# Editing an antibody Fv against a Thermobaculum terrenum acetyltransferase

## The starting design

The starting design is an antibody Fv that spans a patch of helices and loops on the target, a GCN5-related N-acetyltransferase from Thermobaculum terrenum. All structures here are predicted, and every outcome comes from comparing computed interfaces, with nothing measured.

Target sequence: MPEEVRGEKVLLRPYREEDAPALWEAIEESRRDLEPWLPWVRSYDRPDVALEFVIRHKARWLLREDLTMGIFDPSTGRLLGGTGLHRIDWTTRKFEIGYWLRSSAQGKGYVTDAVRALTRTAFDLFDAARVEIRMDARNERSRRVPERLGFTHEATLRRNMRDGDGHLRDTHVYALIREEYERLPWRGSSAGTLPATS

Starting design: VH: EVQLVQSGAEVKKPGESLKISCKGSGYTFKYVLIGWVRQMPGKGLEWMGIIVIDLSIMRYSPSFQGQVTISADKSISTAYLQWSSLKASDTAMYYCARGNVELRGFDFWGQGTLVTVSS VL: DIVMTQSPDSLAVSLGERATINCKSSQSLYLKADGKNLLAWYQQKPGQPPKLLIYWGSKRASGVPDRFSGSGSGTDFTLTISSLQAEDVAVYYCQQSLVPNPTFGQGTKVEIK

Backbone model:
């Protein structure tokens, strides 16, 4: 498992316990922007929830159930947001990418860079057959990320889940399959070099 | 030296509950993984599930999900395997084993606990 | 689930001769991220718990004699005992750890001929 994933603008890595205060601060700063789309944000009602999250996801990393990562500025070490490979099917080699960005880091291409780097990791290092991105059908900002990266809009699942306020919502499903990935102009074009084996 | 010591053999009747234990020693890793493996009489090895001791976060084999409970008490470095209602088909040897994340295998095994369930 | 199939189910080998056990997986066990084949071999002597022999397809665990070697890659793996000793009478299991739900082969019993 790679300990770091580097993009052009960002560094992706697992959270450490010492990141919990920065995670809490990022969620607090961004609550208004995130709550409409991300039901889990409501559960961050105390700082120690951030530490509990970090610890829980360390365990899920060890079990290879979920590869949750922070998005960091490589020059300052500032936490910019979160991403990861979720709902992993290792037999099929299917991965889902989720992401969020702190409000003060918006508009600088950080999520697109992170998702591009993580997509390369899934296909090139984990032999992915398929990578998915899902979002609330109303979330235009989130939708633009897979669109910019050349993912296919495969479906809109009508009333397939409830949002944070308990209202039924539609979900867009974007996917990229291996043969499509291999034709993309950004495939393998950056610092996605595999770490040396040891 | 790493050691896993399991609780002693059990003879039970169908419908009874049972909790067996696996106590680890000789290591100081913060996130210890303990797996449970069943071996029915004359049969091969079956992975049942695994727990991260310090966090009580577990993963079950689909075949055993809902059939057993895996738990831990980190204060005494002990993992548990528990049945609420034993069946005769639960007669088997049960091993605990330490998962090694780097090796991607079970590098130390307990001595086994024989569970016999008969009317 | 990844299916692990061993062959043969049993074999009898004269002391000092070579024993060869094959293991086949339903999909490749090579993971580029690790640069490893995620396959292990275990030995279970009569009345004893299993013991790790080989990991990463070919690396001997600590304390395992040089006569034990693992080879192969992808979907096809072999455990070789170059000169069988009396204490090598056991059942040998391969096991994949590519996916979070590891699975074992059915086992191969090795006996003295």

Residues are numbered sequentially along each chain, without an antibody numbering scheme.

The heavy chain covers the target helix carrying I55 to L63. Heavy-chain V52, L55 and I57 in CDR-H2 rest against it, as do Y31 in CDR-H1 and V101 in CDR-H3. Heavy-chain K30 and R59 form salt bridges with target E17 and E65, respectively, while heavy-chain R104 lies close to the similarly charged target R64.

Light-chain CDR-L1 reaches target M1, L125 and F126. In CDR-L3, the backbone of light-chain S97, L98 and V99 hydrogen-bonds to target R64, and light-chain V99 and P100 lie against target W90.

## Light-chain D34Y/L98F/V99T

This variant ranks higher than the start and becomes the current lead. Light-chain Y34 lies against target M1, where the aspartate made a hydrogen bond to the backbone. Light-chain F98 keeps its backbone bond to target R64 but trades contact with R93 for W90. Light-chain T99 stays on that tryptophan and loses its own bond to R64.

Light-chain Q27 also engages the backbone of target W90 and touches T91, while heavy-chain K30 comes near the positive target K58. An aromatic partner for the tryptophan is a plausible benefit, though the edits share the credit.

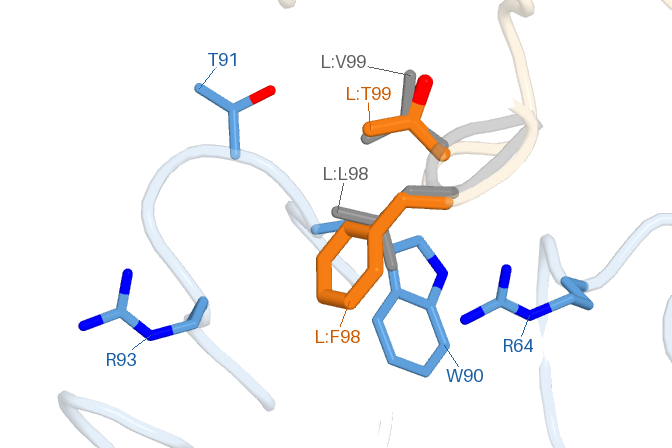
Light-chain L98F and V99T near target R64, W90, T91 and R93, with old side chains in gray, new ones in orange and target residues in blue. These views use one predicted model apiece and draw its polar contacts as dashes; the text follows the consensus of the predictions, so the two can differ.

## Heavy-chain M58A/V101L, light-chain L31F/K32I

The ranking rises, and this set is carried forward into the current lead. Light-chain L31 met only target F126, whereas F31 reaches M1 and W90 as well. Light-chain I32 keeps the lysine's contact with target L125 and adds D127.

Heavy-chain A58 gives up a faint contact with target L63, heavy-chain L101 only grazes L62 as the valine did, and heavy-chain L55 now touches target K58. Wider nonpolar coverage by CDR-L1 may explain the gain, but no edit is isolated.

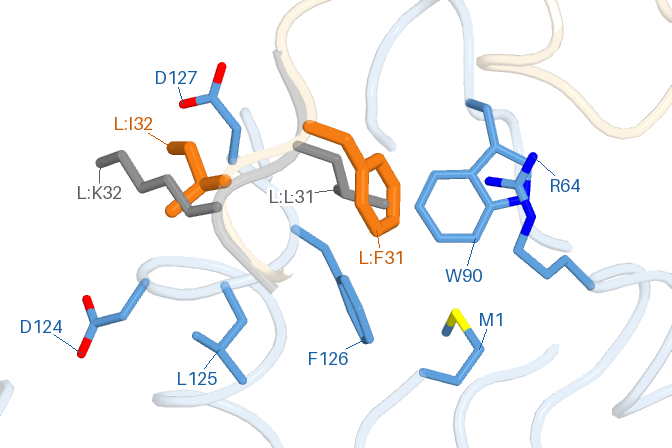
Light-chain K32I and L31F with target M1, R64, W90, L125, F126 and D127.

## Heavy-chain S56G/G99F, light-chain I32K

These edits leave the ranking about level, so the current lead stays. Neither heavy-chain position touches the target steadily, before or after. The restored light-chain K32 exchanges packing against target L125 and D127 for a hydrogen bond to the backbone of D124.

Light-chain F31 and F98 pick up target R64 and R93, respectively, and heavy-chain K30 and Y31 lose their polar encounters with target K58. Light-chain position 32 seems to accept either a polar or a nonpolar contact.

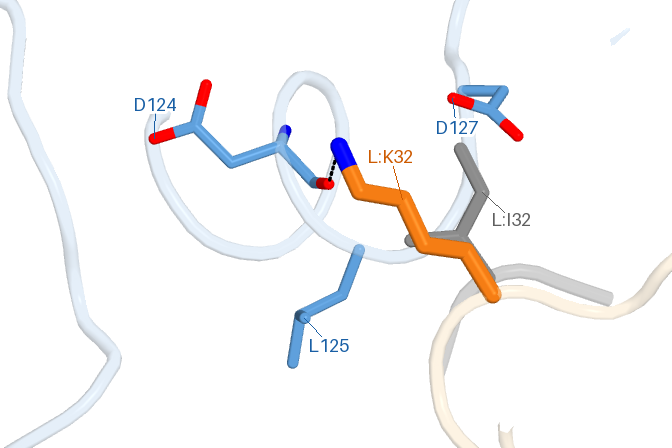
Light-chain I32K beside target D124, L125 and D127.

## Heavy-chain L55Q, light-chain Y34N/S97Q

The variant ranks far lower than the current lead. Heavy-chain L55 lay across target I55, K58 and A59, and the glutamine loses K58. Light-chain N34 lets go of target M1, which the tyrosine both packed against and hydrogen-bonded. Light-chain Q97 retains the backbone bond to target R64.

Heavy-chain I57 moves from target A59 to L63, and heavy-chain K30 regains its salt bridge with target E17. Placing an amide on a largely nonpolar helix face is a likely cost, although the light-chain edits may contribute.

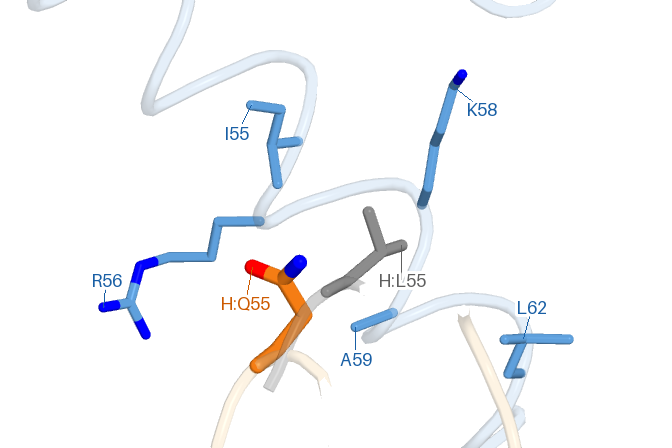
Heavy-chain L55Q against target I55, R56, K58, A59 and L62.

## Heavy-chain L55Q, light-chain S97Y/F98W

This combination falls far below the current lead, and the pose shifts. Heavy-chain Q55 leaves the leucine's site for target R56. Heavy-chain Y31 loses target L62 and, together with K30, engages target E17.

Light-chain Y97 and W98 preserve their backbone bonds to target R64, and W98 still meets target W90. The repeated drop with L55Q suggests that the helix needs a hydrophobic partner here. Both variants also enlarge light-chain S97, however, so the cause remains uncertain.

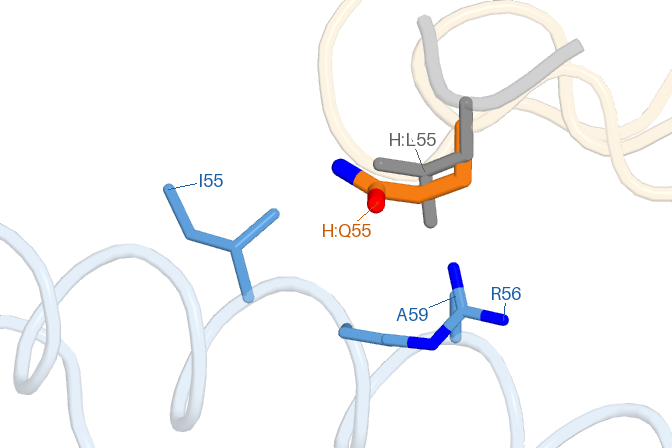
Heavy-chain L55Q with target I55, R56 and A59, the old binder laid onto the new pose.

## Heavy-chain F29E/I53V/I57V

A higher ranking makes this variant the current lead, with all of its edits kept. Heavy-chain positions 29 and 53 have no steady target contact in either form, and heavy-chain V57 sits on target A59 just as the isoleucine did.

Heavy-chain K30 is no longer close to target K58, which may ease repulsion, but heavy-chain Y31 also loses a hydrogen bond to that lysine. The contacts do not clearly explain the gain.

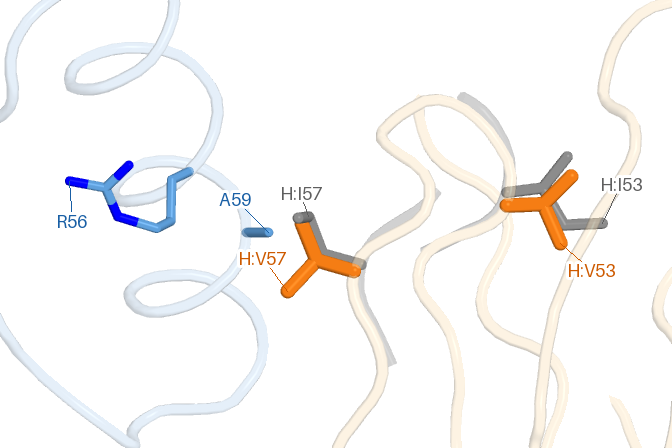
Heavy-chain I57V and I53V near target R56 and A59.

## Heavy-chain L33F/V52P, light-chain S97E/F98L

The design ranks far lower, and the prediction cannot place it on the target with confidence. In the current lead, heavy-chain V52 packs against target A59 and L63, and heavy-chain L33 brushes L63. Light-chain S97 and F98 hold target R64 through their backbone, with F98 also on target W90.

Proline could distort CDR-H2, and a ring at heavy-chain position 33 could crowd the helix. Without a reliable structure, these remain guesses.

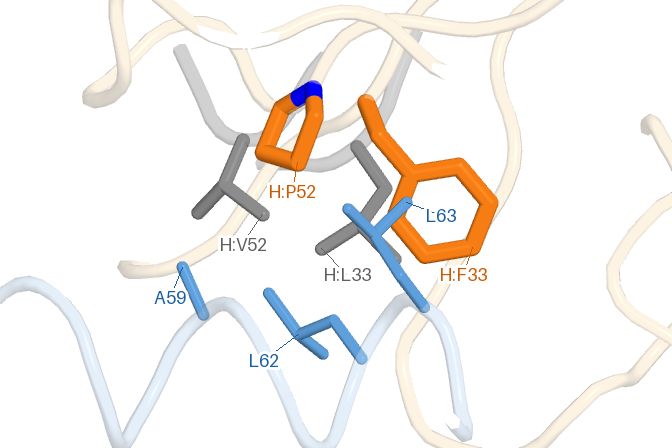
Heavy-chain V52P and L33F with target A59, L62 and L63.

## Heavy-chain V52W/V57M, light-chain F31W

These larger side chains rank far below the current lead. Heavy-chain W52 adds target L62 to the valine's contacts, but heavy-chain Y31 loses both L62 and K58, and heavy-chain L55 loses K58. Heavy-chain M57 moves from target A59 to R56.

Light-chain W31 keeps target M1 and F126 while swapping W90 for R64. The added bulk appears to displace neighbors from their sites, so a residue can gain contacts while the interface as a whole suffers.

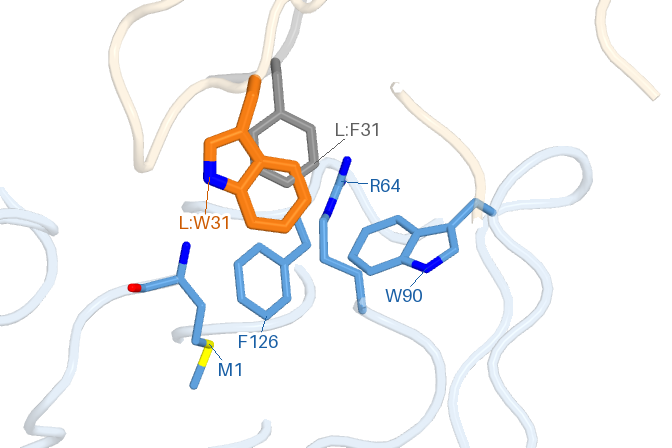
Light-chain F31W among target M1, R64, W90 and F126.

## Heavy-chain L33N, light-chain I32F/S97A

The result ranks lower than the current lead. Light-chain F32 keeps target D127 but leaves L125 and touches G192. Heavy-chain N33 skims target L63 as the leucine did, and light-chain A97 maintains the backbone bond to target R64.

Light-chain Q27 loses its hydrogen bond to target W90. The ring at light-chain position 32 may fit poorly, giving up L125 without the compensating bond that lysine made, though its effect is not separable.

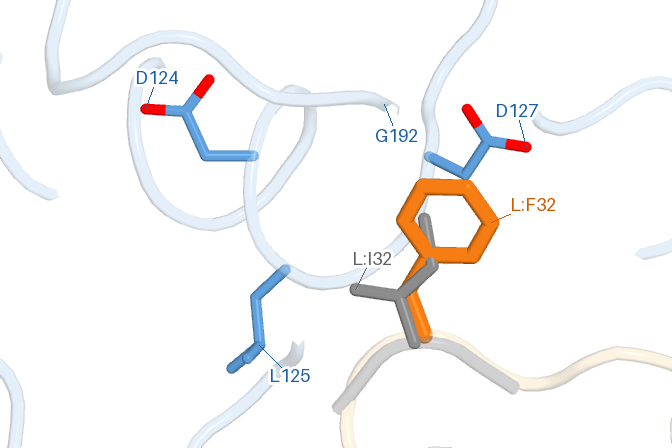
Light-chain I32F with target D124, L125, D127 and G192.

## Heavy-chain I50N, light-chain Y34F/T99K

Here the ranking drops far beneath that of the current lead. Light-chain K99 leaves target W90, hydrogen-bonding instead to T91 and, through its backbone, to R64. Light-chain F98 and Q27 lose their hold on the tryptophan too.

Light-chain F34 stays against target M1 but lacks the hydroxyl to bond with it, and heavy-chain position 50 remains only marginally in touch with target L63. The broad retreat from W90 and a new positive charge near R64 are plausible costs.

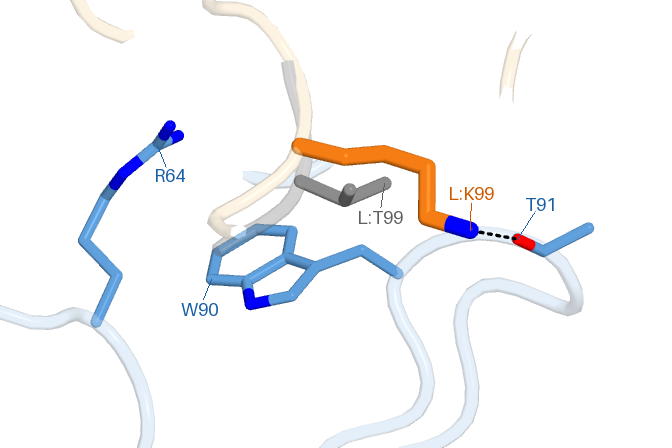
Light-chain T99K next to target R64, W90 and T91.

## Heavy-chain L55F, light-chain G35N/T99S

The variant ranks about the same as the current lead, which is retained. Heavy-chain F55 covers target I55, K58 and A59 just as leucine does, consistent with a site that accepts either hydrophobic shape. Light-chain S99 trades target W90 for a backbone bond to R64, and light-chain position 35 has no steady contact either way.

Some packing lapses elsewhere, including that of heavy-chain L101 on target L62 and light-chain A33 on target L125, without an evident net cost.

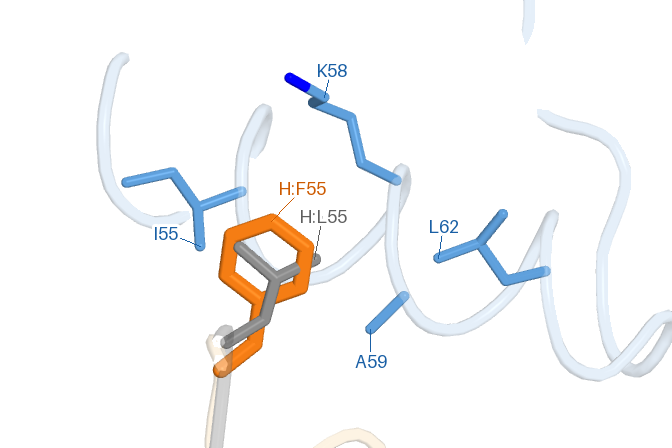
Heavy-chain L55F against target I55, K58, A59 and L62.

## Heavy-chain Y31N/R104F, light-chain Y34L

Little changes in the ranking, and the current lead stands. Heavy-chain N31 keeps target L62 but loses K58. Heavy-chain F104 packs against target R64, replacing a close pairing of positive charges. Light-chain L34 makes only slight contact with target M1, where the tyrosine packed and hydrogen-bonded.

Light-chain T99 gains a backbone bond to R64, and light-chain F98 slips off target W90. Any relief from repulsion may be offset by the lost packing.

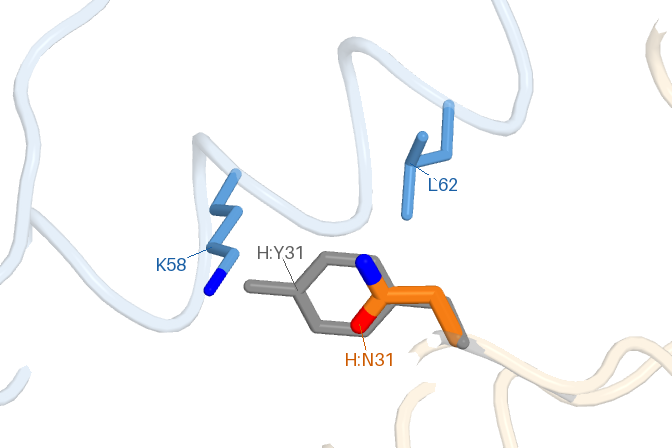
Heavy-chain Y31N beside target K58 and L62.

## Heavy-chain L55F/R104I, light-chain S97R

This set ranks level with the current lead and is not adopted. Heavy-chain F55 again matches the leucine's contacts, and heavy-chain I104 removes the charge near target R64 without making a steady contact. Heavy-chain Y31 switches from packing to hydrogen bonding with target K58.

Light-chain R97 keeps the backbone bond to R64. Since even arginine is tolerated there, size alone at that position is unlikely to explain the L55Q results.

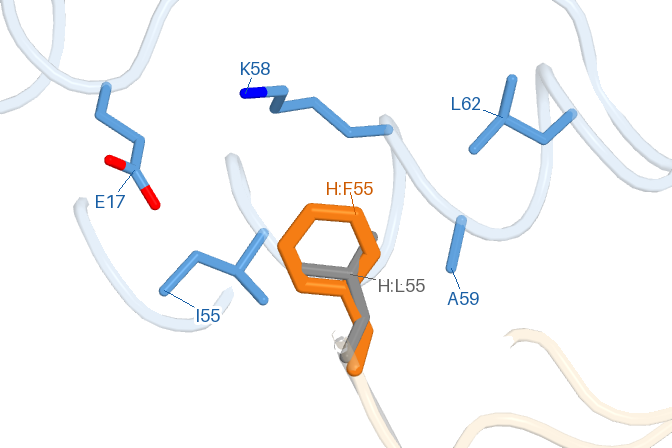
Heavy-chain L55F with target E17, I55, K58, A59 and L62.

## Heavy-chain L55F, light-chain F31S/Y34F

The ranking is essentially unchanged, leaving the current lead in place. Heavy-chain F55 holds the usual helix site. Light-chain S31 gives up target M1, W90 and F126, and light-chain F34 also loses M1. Light-chain I32 and heavy-chain R59 stop packing against target D127 and E65, respectively.

The contacts do not explain why these losses cost so little. The result cautions against treating light-chain F31 or Y34 as essential.

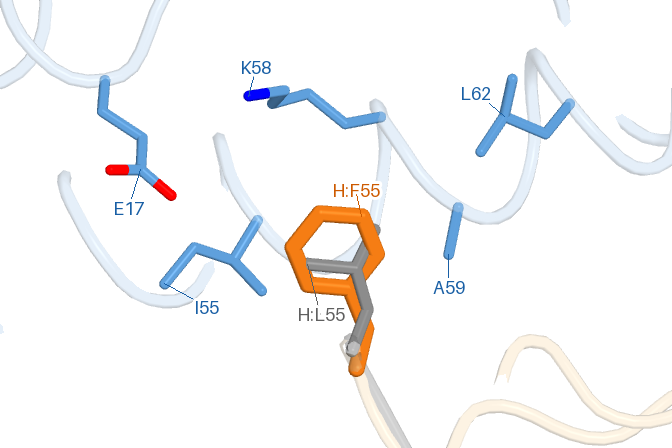
Heavy-chain L55F near target E17, I55, K58, A59 and L62.

## Heavy-chain V53I/L55F, light-chain Y34D/P102I

The variant ranks neither clearly higher nor lower, so its edits are not kept. Heavy-chain F55 preserves the leucine's contacts, while heavy-chain position 53 and light-chain position 102 have no steady contact before or after. Light-chain D34 hydrogen-bonds to the backbone of target M1 without the tyrosine's packing.

Heavy-chain Y31 gains a hydrogen bond to target K58, and light-chain F98 loses target W90. The return to heavy-chain I53 and light-chain D34 suggests that neither position drove the earlier gains alone.

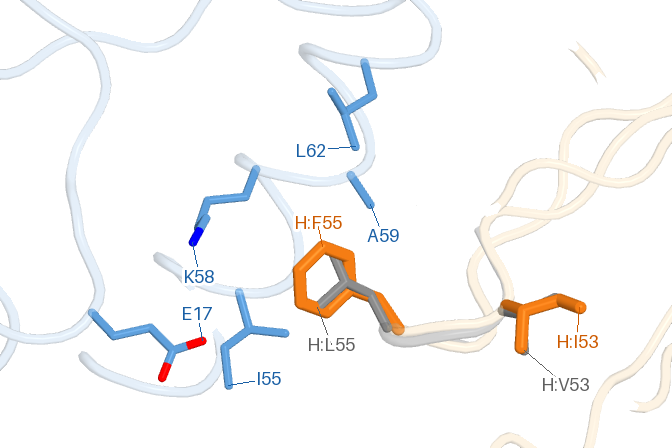
Heavy-chain L55F and V53I with target E17, I55, K58, A59 and L62.

## The resulting design

The best design carries heavy-chain F29E/I53V/I57V/M58A/V101L and light-chain L31F/K32I/D34Y/L98F/V99T. It ranks far higher than the start and has a confidently predicted interface, although whether it really binds is unknown.

Final design: VH: EVQLVQSGAEVKKPGESLKISCKGSGYTEKYVLIGWVRQMPGKGLEWMGIIVVDLSVARYSPSFQGQVTISADKSISTAYLQWSSLKASDTAMYYCARGNLELRGFDFWGQGTLVTVSS VL: DIVMTQSPDSLAVSLGERATINCKSSQSLYFIAYGKNLLAWYQQKPGQPPKLLIYWGSKRASGVPDRFSGSGSGTDFTLTISSLQAEDVAVYYCQQSFTPNPTFGQGTKVEIK

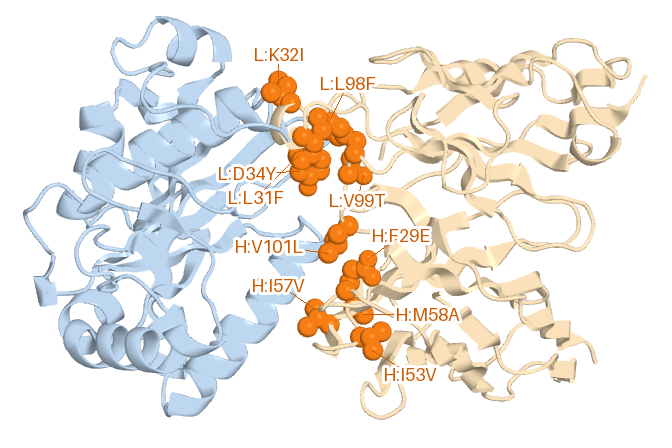
The whole final complex, with the target in pale blue, the binder in pale orange and side chains that differ from the start as orange spheres.

## What this target wants from a binder

On the target helix from I55 to L63, the predictions favor hydrophobic cover without crowding: leucine or phenylalanine at heavy-chain position 55, and compact valines at 52 and 57. Beside the helix, heavy-chain R59 supplies a positive partner for target E65.

Around target R64 and W90, they favor a CDR-L3 whose backbone hydrogen-bonds to the arginine while light-chain F98, T99 and P100 cover the tryptophan. A small residue at 99 seems sufficient. In CDR-L1, light-chain A33 pairs backbone to backbone with target L125, and position 32 accepts isoleucine or lysine. Aromatics at light-chain 31 and 34 belong to improved variants but appear replaceable. Removing the charge of heavy-chain R104 brings no clear benefit in the combinations tried.

The predictions disfavor variants with glutamine at heavy-chain 55, proline or tryptophan at heavy-chain 52, lysine at light-chain 99 and, less strongly, phenylalanine at light-chain 32. Each came with other edits, so these are warnings inferred from combinations.